Designing a small helical binder for CutA

How does a small protein hold on to a surface that mixes charged side chains with a few greasy ones? Charged and polar groups give up contact with water when they are buried, so a binder has to offer them partners while covering the nonpolar patches between them. That is the problem posed by this site on CutA, a bacterial divalent-cation tolerance protein, where helices and loops display glutamates, arginines, cysteines, a valine and an isoleucine.

The target sequence: MAEPVEPLVVWVYVTASCEEEAVCLARTVVEERLAACANVLGSVRSIYRWEDELRDESEAAFVLKTTDERFGALEERLRAIHSYASPCIIALPASDGSEVFMNWVREEVRG

The starting binder, 86 residues long: QRLSIYELFLRYFKSEDPEEARRVEREIERAAAEHAKNDPPLRAFVEEGAGLIEELKGVEDPKGRRRAAREASKEIARAMYRVQLQ

Modelled complex:
Amino acid sequence: MAEPVEPLVVWVYVTASCEEEAVCLARTVVEERLAACANVLGSVRSIYRWEDELRDESEAAFVLKTTDERFGALEERLRAIHSYASPCIIALPASDGSEVFMNWVREEVRG
Amino acid sequence: QRLSIYELFLRYFKSEDPEEARRVEREIERAAAEHAKNDPPLRAFVEEGAGLIEELKGVEDPKGRRRAAREASKEIARAMYRVQLQ
């Protein structure tokens, strides 16, 4: 069995109904130390099928940095406070990065 | 307190179980009575959320109700952003 090492930093992409919601969600999860930081990217145009309809909507997107160990708690919290029943929440592993920054992310969410 | 009441509104709007919705509504009323009197932004927020609940109760079509509930969730999220600024 491999010994645990530093948790993997993950980049989490999330969409929200509007920028106001994106800021609300981002502030909440950073304040609760489920993510180290957030970048609210602003407006996106979302094209998708939902309930047998083609949707073409203006939404907002934001990115969170956290760890694979914290992602489950982060997702659970986001789902509880997100206006959507089935929000877009996707984690992408960071293949590389500045070690100072990566360690800062790990320390901010280690709680 | 503010965030927990917001979460209750979301739970109300997202619920498809009438029994759960009634329990959550009572919980909102209790939490508002306990915490909103001394918090004017929260009191205004609760009044807005209560209005959205009343609008949703007037929608009888199940598909229309799910659409109205989704819109109510978006509105309450926008309202919560305004409360966080105060």

All structures and binding outcomes here come from computation, not measurement.

The binder initially meets CutA with two helices. Its first helix lies against the target's Arg77, Ile81 and the loop that follows, while its fourth runs past the target's Ser83, Ser17, Glu20, Glu21, Val23 and Cys24. Each candidate adds substitutions to the reference, the best design so far, and is compared with it. Substituted residues always belong to the binder.

Q: What happens with Ser73 to Lys, Lys74 to Ala and Tyr81 to Met?

A: The candidate is predicted to bind far worse. All three positions are on the fourth helix, where Ser73 touches the target's Ser83, Lys74 its Ser17, and Tyr81 its Glu20 and Val23. No reliable binding geometry emerges afterwards, so crowding at position 73 and lost surface at the others are only possible explanations.

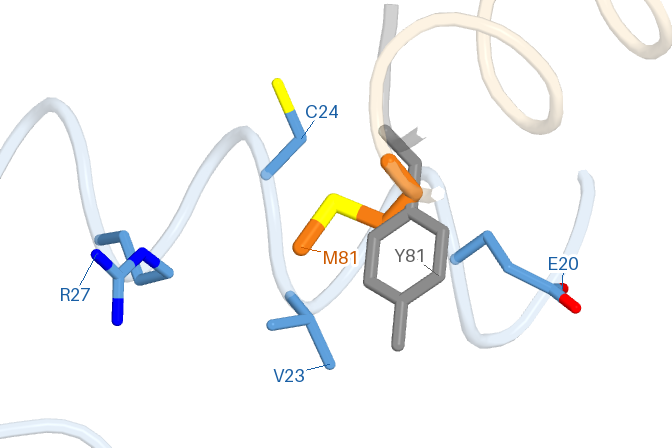
Tyr81 to Met near the target's Glu20, Val23 and Cys24, with the old side chain gray, the new one orange and target residues blue. Dashes in these pictures mark polar contacts in a single prediction; a bond that most other predictions lack is treated as absent in the text.

Q: How about Glu7 to Met, Lys14 to Ala and Lys74 to Arg?

A: This combination is computed to be highly unfavorable, and its placement is uncertain. In the reference, Glu7 forms a salt bridge with the target's Arg77, and Lys14 hydrogen-bonds to the backbone of the target's Arg79, His82 and Tyr84. Methionine and alanine can supply neither interaction, which may matter more than the charge-preserving swap at position 74.

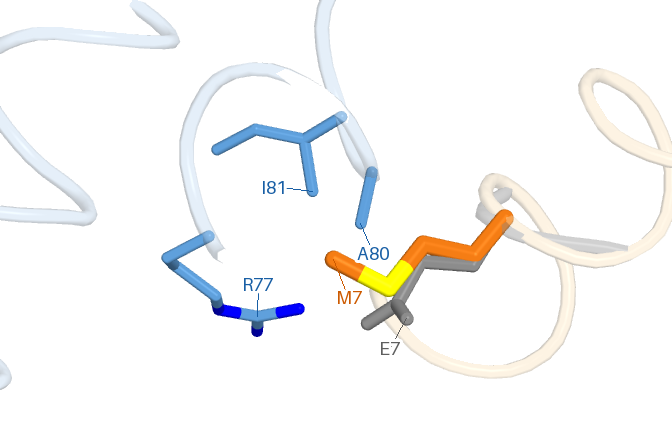
Glu7 to Met, overlaid on the reference pose, near the target's Arg77, Ala80 and Ile81.

Q: What comes of Leu3 to Lys, Ala77 to Asn and Gln84 to Arg?

A: Predicted binding is much worse, with no dependable model of the complex. Leu3 originally just grazes CutA, Ala77 sits against the target's Glu21, and Gln84 rests on its Cys24. Asparagine may be too large for the alanine's place, but the two added positive charges could also be responsible.

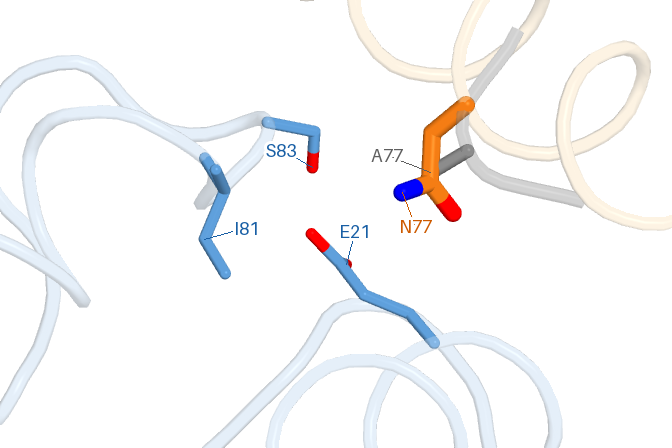
Ala77 to Asn near the target's Glu21, Ile81 and Ser83.

Q: And Ala77 to Val with Tyr81 to Phe?

A: These modest changes are computed to be very unfavorable. Valine adds branching against the target's Glu21 and suits a helix less well than alanine, while phenylalanine removes the hydroxyl from the ring lying on its Glu20 and Val23. Either could hurt, and the model is too uncertain to separate them.

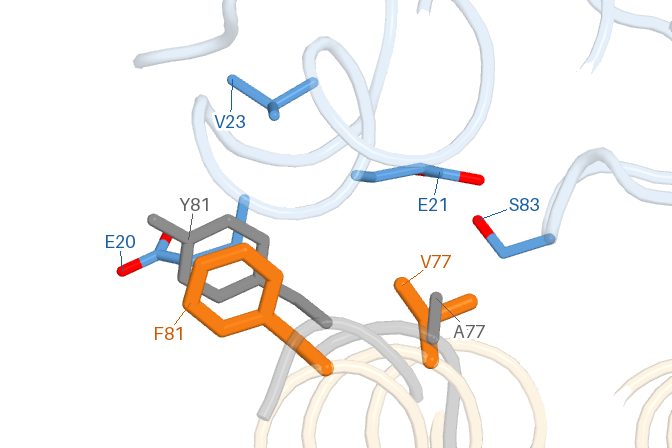
Tyr81 to Phe and Ala77 to Val near the target's Glu20, Glu21, Val23 and Ser83.

Q: What do Leu3 to Asp and Gln84 to Glu do?

A: The pair is predicted to bind worse. Neither new acid keeps a steady contact, so position 84 no longer covers the target's Cys24. The binder's Tyr81 picks up Glu21 and Cys24, but its Lys14, Ala77 and Arg78 lose packing. A site already rich in glutamate may offer little to extra negative charges.

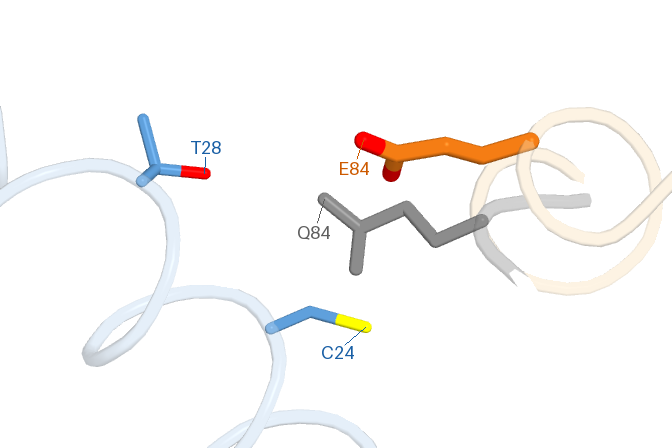
Gln84 to Glu near the target's Cys24 and Thr28.

Q: What follows from Glu7 to Lys, Lys74 to Arg and Gln84 to Leu?

A: The candidate is predicted to bind much worse, and it finds no convincing position on CutA. Lysine at position 7 replaces the partner of the target's Arg77 with a like charge, a plausible source of trouble. The changes beside the target's Ser17 and Cys24 cannot be judged separately.

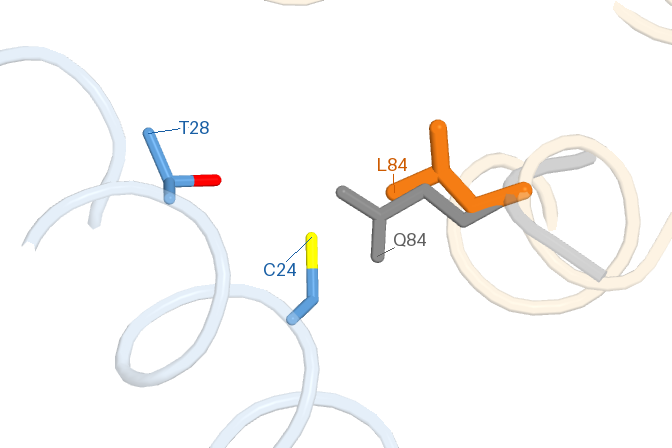
Gln84 to Leu, overlaid on the reference pose, near the target's Cys24 and Thr28.

Q: How do Lys14 to Arg and Leu85 to Gln fare?

A: Predicted binding is essentially unchanged, so the starting design remains the reference. Arg14 preserves the hydrogen bonds to the target's Arg79, His82 and Tyr84, suggesting that either long, positive side chain can serve these backbone carbonyls. Gln85, near the binder's end, only brushes the target's Arg27, while the binder's Arg14, Arg78 and Met80 give up some packing.

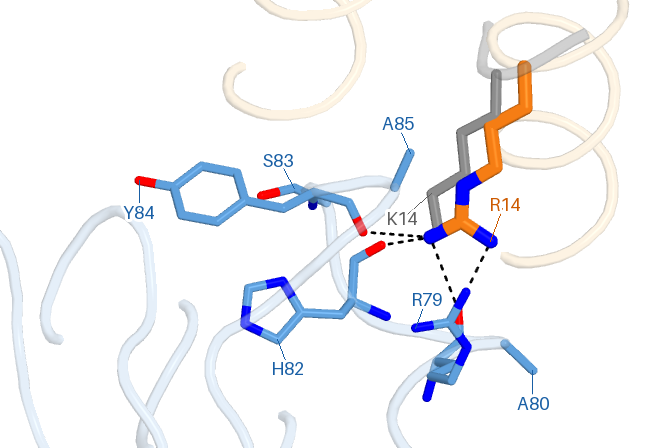
Lys14 to Arg beside the target's Arg79, His82, Ser83 and Tyr84.

Q: What about Arg65 to Trp and Arg82 to Tyr?

A: This candidate is predicted to bind far better and becomes the reference. Neither arginine, both on the fourth helix, has a steady target contact. Tyr82 now lies against the target's Glu20 and hydrogen-bonds to it, whereas Trp65 still makes no lasting contact. The binder's Arg70 loses its bonds to the target's Tyr48 and Glu57, and Lys14 its packing on Ser83. The new ring is the likelier source of the gain, although an indirect effect of Trp65 remains possible.

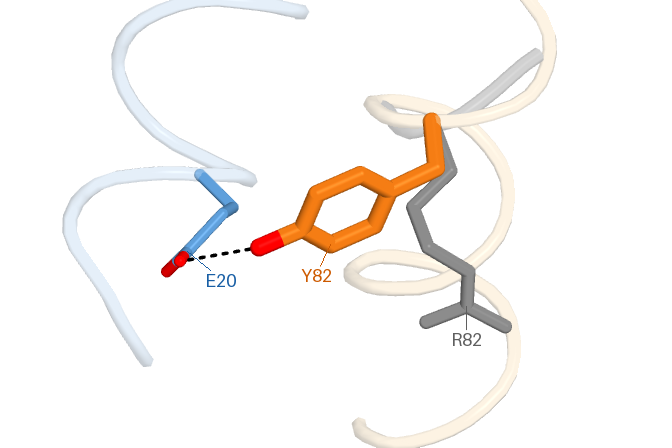
Arg82 to Tyr beside the target's Glu20.

Q: What is the effect of Tyr6 to Leu, Ser73 to Ala and Ile76 to Ala?

A: Together they are computed to be strongly unfavorable. Tyr6 packs against the target's Ile81 and hydrogen-bonds to its backbone, and here Leu6 does neither. Ala73 still touches the target's Ser83, but the binder's Ala77, Arg78 and Met80 lose packing, despite new contacts from its Arg66 and Tyr81. Ile76 has no steady contact with CutA, so shrinking it may disturb the support behind the binding face.

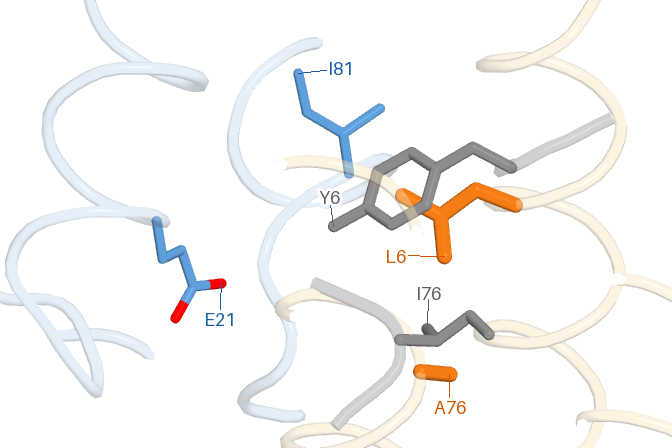
Tyr6 to Leu and Ile76 to Ala, with the target's Glu21 and Ile81.

Q: Where do Phe45 to Met, Arg67 to Glu and Ser73 to Ala lead?

A: The result is predicted to bind far worse, with no trustworthy pose. Of the original residues, only Ser73 holds a steady contact, with the target's Ser83. Phe45 is on the third helix and Arg67 on the fourth, so the interface alone offers little explanation.

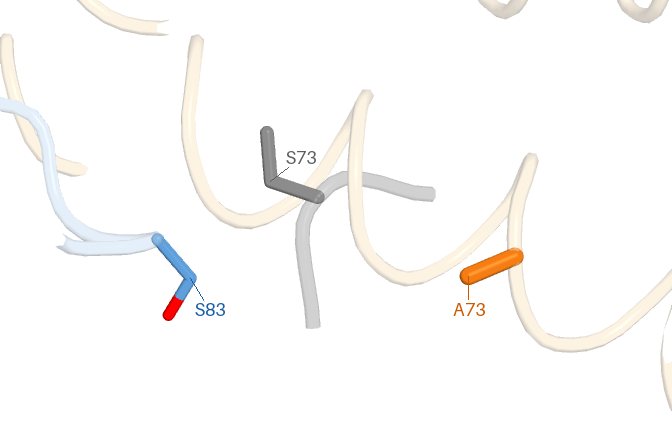
Ser73 to Ala, overlaid on the reference pose, beside the target's Ser83.

Q: How does the binder respond to Tyr6 to Leu, Glu7 to Gln and Lys74 to Glu?

A: It is predicted to bind much worse and cannot be placed with confidence. Glutamine removes the charge facing the target's Arg77, Glu74 reverses the charge beside its Ser17, and leucine changes the contact with its Ile81. Every candidate altering Glu7 also alters Lys74, so their contributions stay entangled.

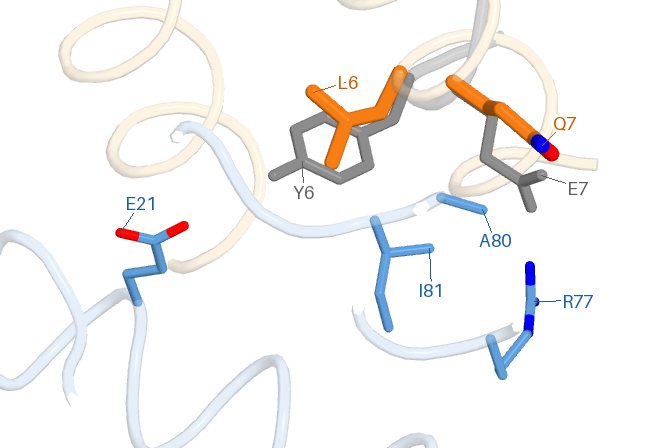
Glu7 to Gln and Tyr6 to Leu, overlaid on the reference pose, near the target's Glu21, Arg77, Ala80 and Ile81.

Q: What happens with just Phe45 to Met and Ser73 to Ala?

A: The pair is computed to be highly unfavorable, again without a reliable pose. Arg67 to Glu is therefore not needed for a loss of this size. Alanine has already been seen to keep contact with the target's Ser83, so one possibility is that Phe45 supports the binder's fold in a way methionine cannot.

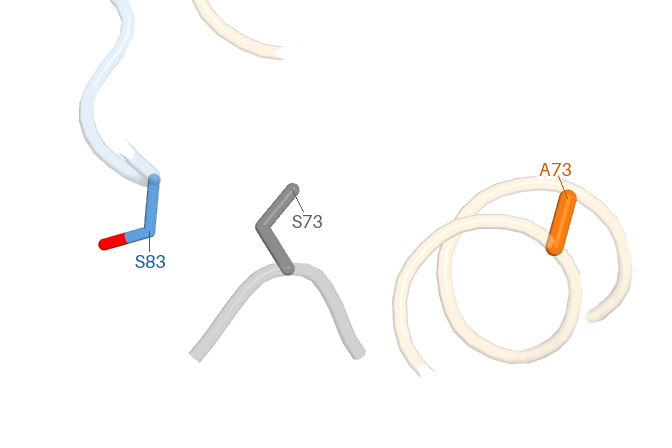
Ser73 to Ala, superposed on the reference pose, next to the target's Ser83.

Q: What do Arg78 to Lys and Tyr82 to Phe bring?

A: The candidate is predicted to bind about equally well, and the reference stays. Lys78 still packs against the target's Cys18 and Glu20 but lacks the arginine's salt bridge to Glu20. Phe82 keeps the ring on Glu20 without the hydrogen bond. Covering this glutamate appears to matter more than bonding to it.

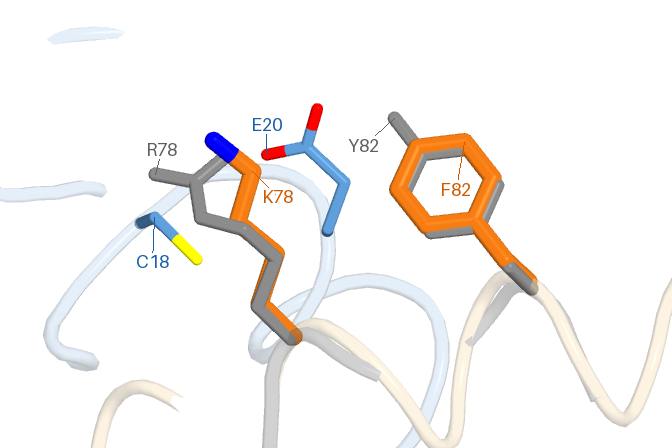
Arg78 to Lys and Tyr82 to Phe beside the target's Cys18 and Glu20.

Q: And Lys14 to Ala with Arg78 to Ala?

A: Binding is predicted to be far worse, and the docking becomes uncertain. Alanine is too short to replace either Lys14 at the target's Arg79 and His82 backbone or Arg78 across its Cys18 and Glu20. Both positions tolerate a swap between lysine and arginine, suggesting that reach or positive charge matters at one or both.

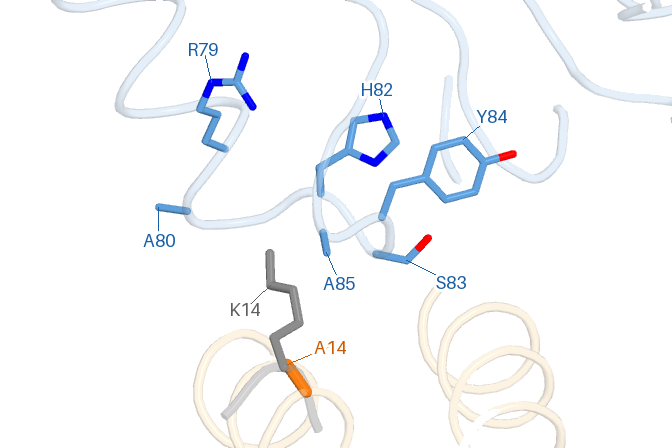
Lys14 to Ala beside the target's Arg79, His82, Ser83 and Tyr84.

Q: What results from Leu3 to Gln and Tyr82 to Asp?

A: These substitutions are computed to be unfavorable. Gln3, like the leucine, makes only glancing contact. Asp82 loses the tyrosine's hold on the target's Glu20, probably because it is short and shares that residue's charge. New contacts from the binder's Ser73, Tyr81 and Gln84 do not appear to compensate.

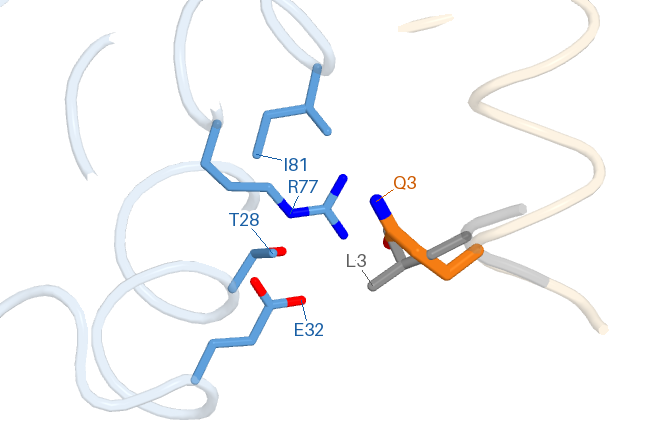
Leu3 to Gln near the target's Thr28, Glu32, Arg77 and Ile81.

Q: How do Tyr6 to Leu, Arg67 to Glu and Ser73 to Ala perform?

A: The candidate is predicted to bind better and takes over as the reference. Leu6 gives up the backbone hydrogen bond but packs on the target's Ile81, Ala73 stays against its Ser83, and Glu67 has no steady contact. The first helix seems to settle closer, as Leu3, Glu7 and Leu10 gain packing on the target's Thr28, Ala80 and Ser83, respectively. No single substitution can take the credit, but their presence in earlier losing candidates now casts suspicion on the accompanying changes at Ile76 and Phe45.

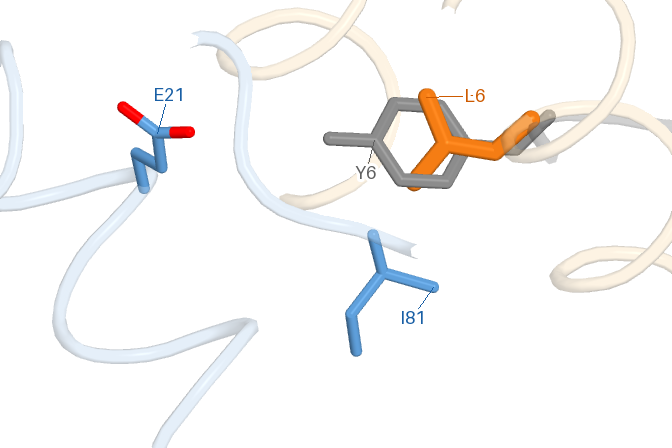
Tyr6 to Leu near the target's Glu21 and Ile81.

Q: What about Leu6 to Tyr, Asn38 to Asp and Tyr82 to Asn?

A: This set is predicted to bind worse. Tyr6 recovers its hydrogen bond to the target's Ile81 and the binder's Gln84 gains contacts, but Leu3, Glu7 and Lys14 lose some packing. Asp38, in a loop, makes no steady contact. Asn82 lets go of the target's Glu20 despite being neutral, which fits a need for the ring, though the change at position 6 may also contribute.

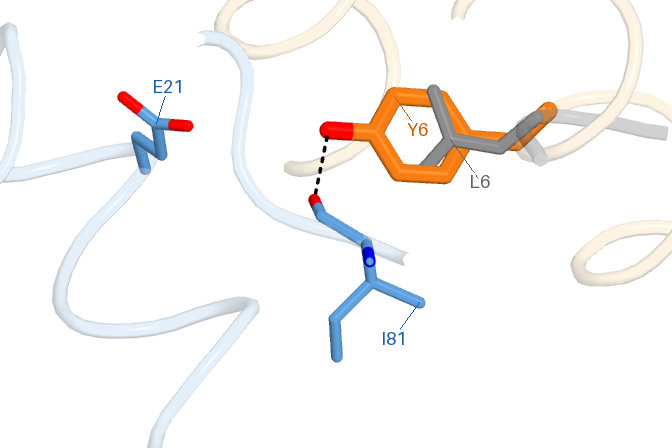
Leu6 to Tyr near the target's Glu21 and Ile81.

The best design overall carries Tyr6 to Leu, Arg65 to Trp, Arg67 to Glu, Ser73 to Ala and Arg82 to Tyr. It is predicted to bind far better than the starting binder, with a confidently modelled interface.

Its sequence: QRLSILELFLRYFKSEDPEEARRVEREIERAAAEHAKNDPPLRAFVEEGAGLIEELKGVEDPKGWREAAREAAKEIARAMYYVQLQ

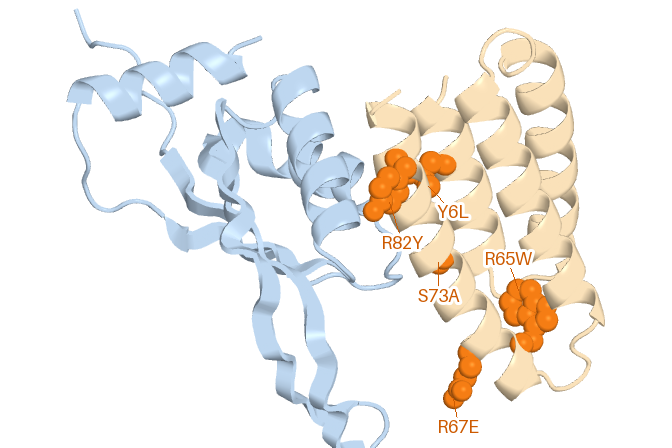
The final complex, with CutA pale blue, the binder pale orange and side chains that differ from the start as orange spheres.

So what does CutA want? On the binder's first helix, the predictions favor leucines at positions 3, 6 and 10 covering the target's Thr28, Ile81 and Ser83, glutamate at 7 facing its Arg77, and lysine or arginine at 14 reaching the backbone of its Arg79, His82 and Tyr84.

On the fourth helix, they favor small residues at 73 and 77, with Lys74 against the target's Ser17, Met80 on its Cys24 and Tyr81 over its Glu20 and Val23. The target's Glu20 is best covered by a long, positive side chain at 78 and an aromatic ring at 82, where packing seems to count for more than a hydrogen bond.

The predictions argue against short polar residues at 82, removing the charge at 7, trimming 14 and 78 to alanine, enlarging 77 and adding acids at 3 and 84. They also suggest keeping Phe45 and Ile76, which may support the binder's fold. Because every candidate combines substitutions, these preferences are inferences from the overall pattern.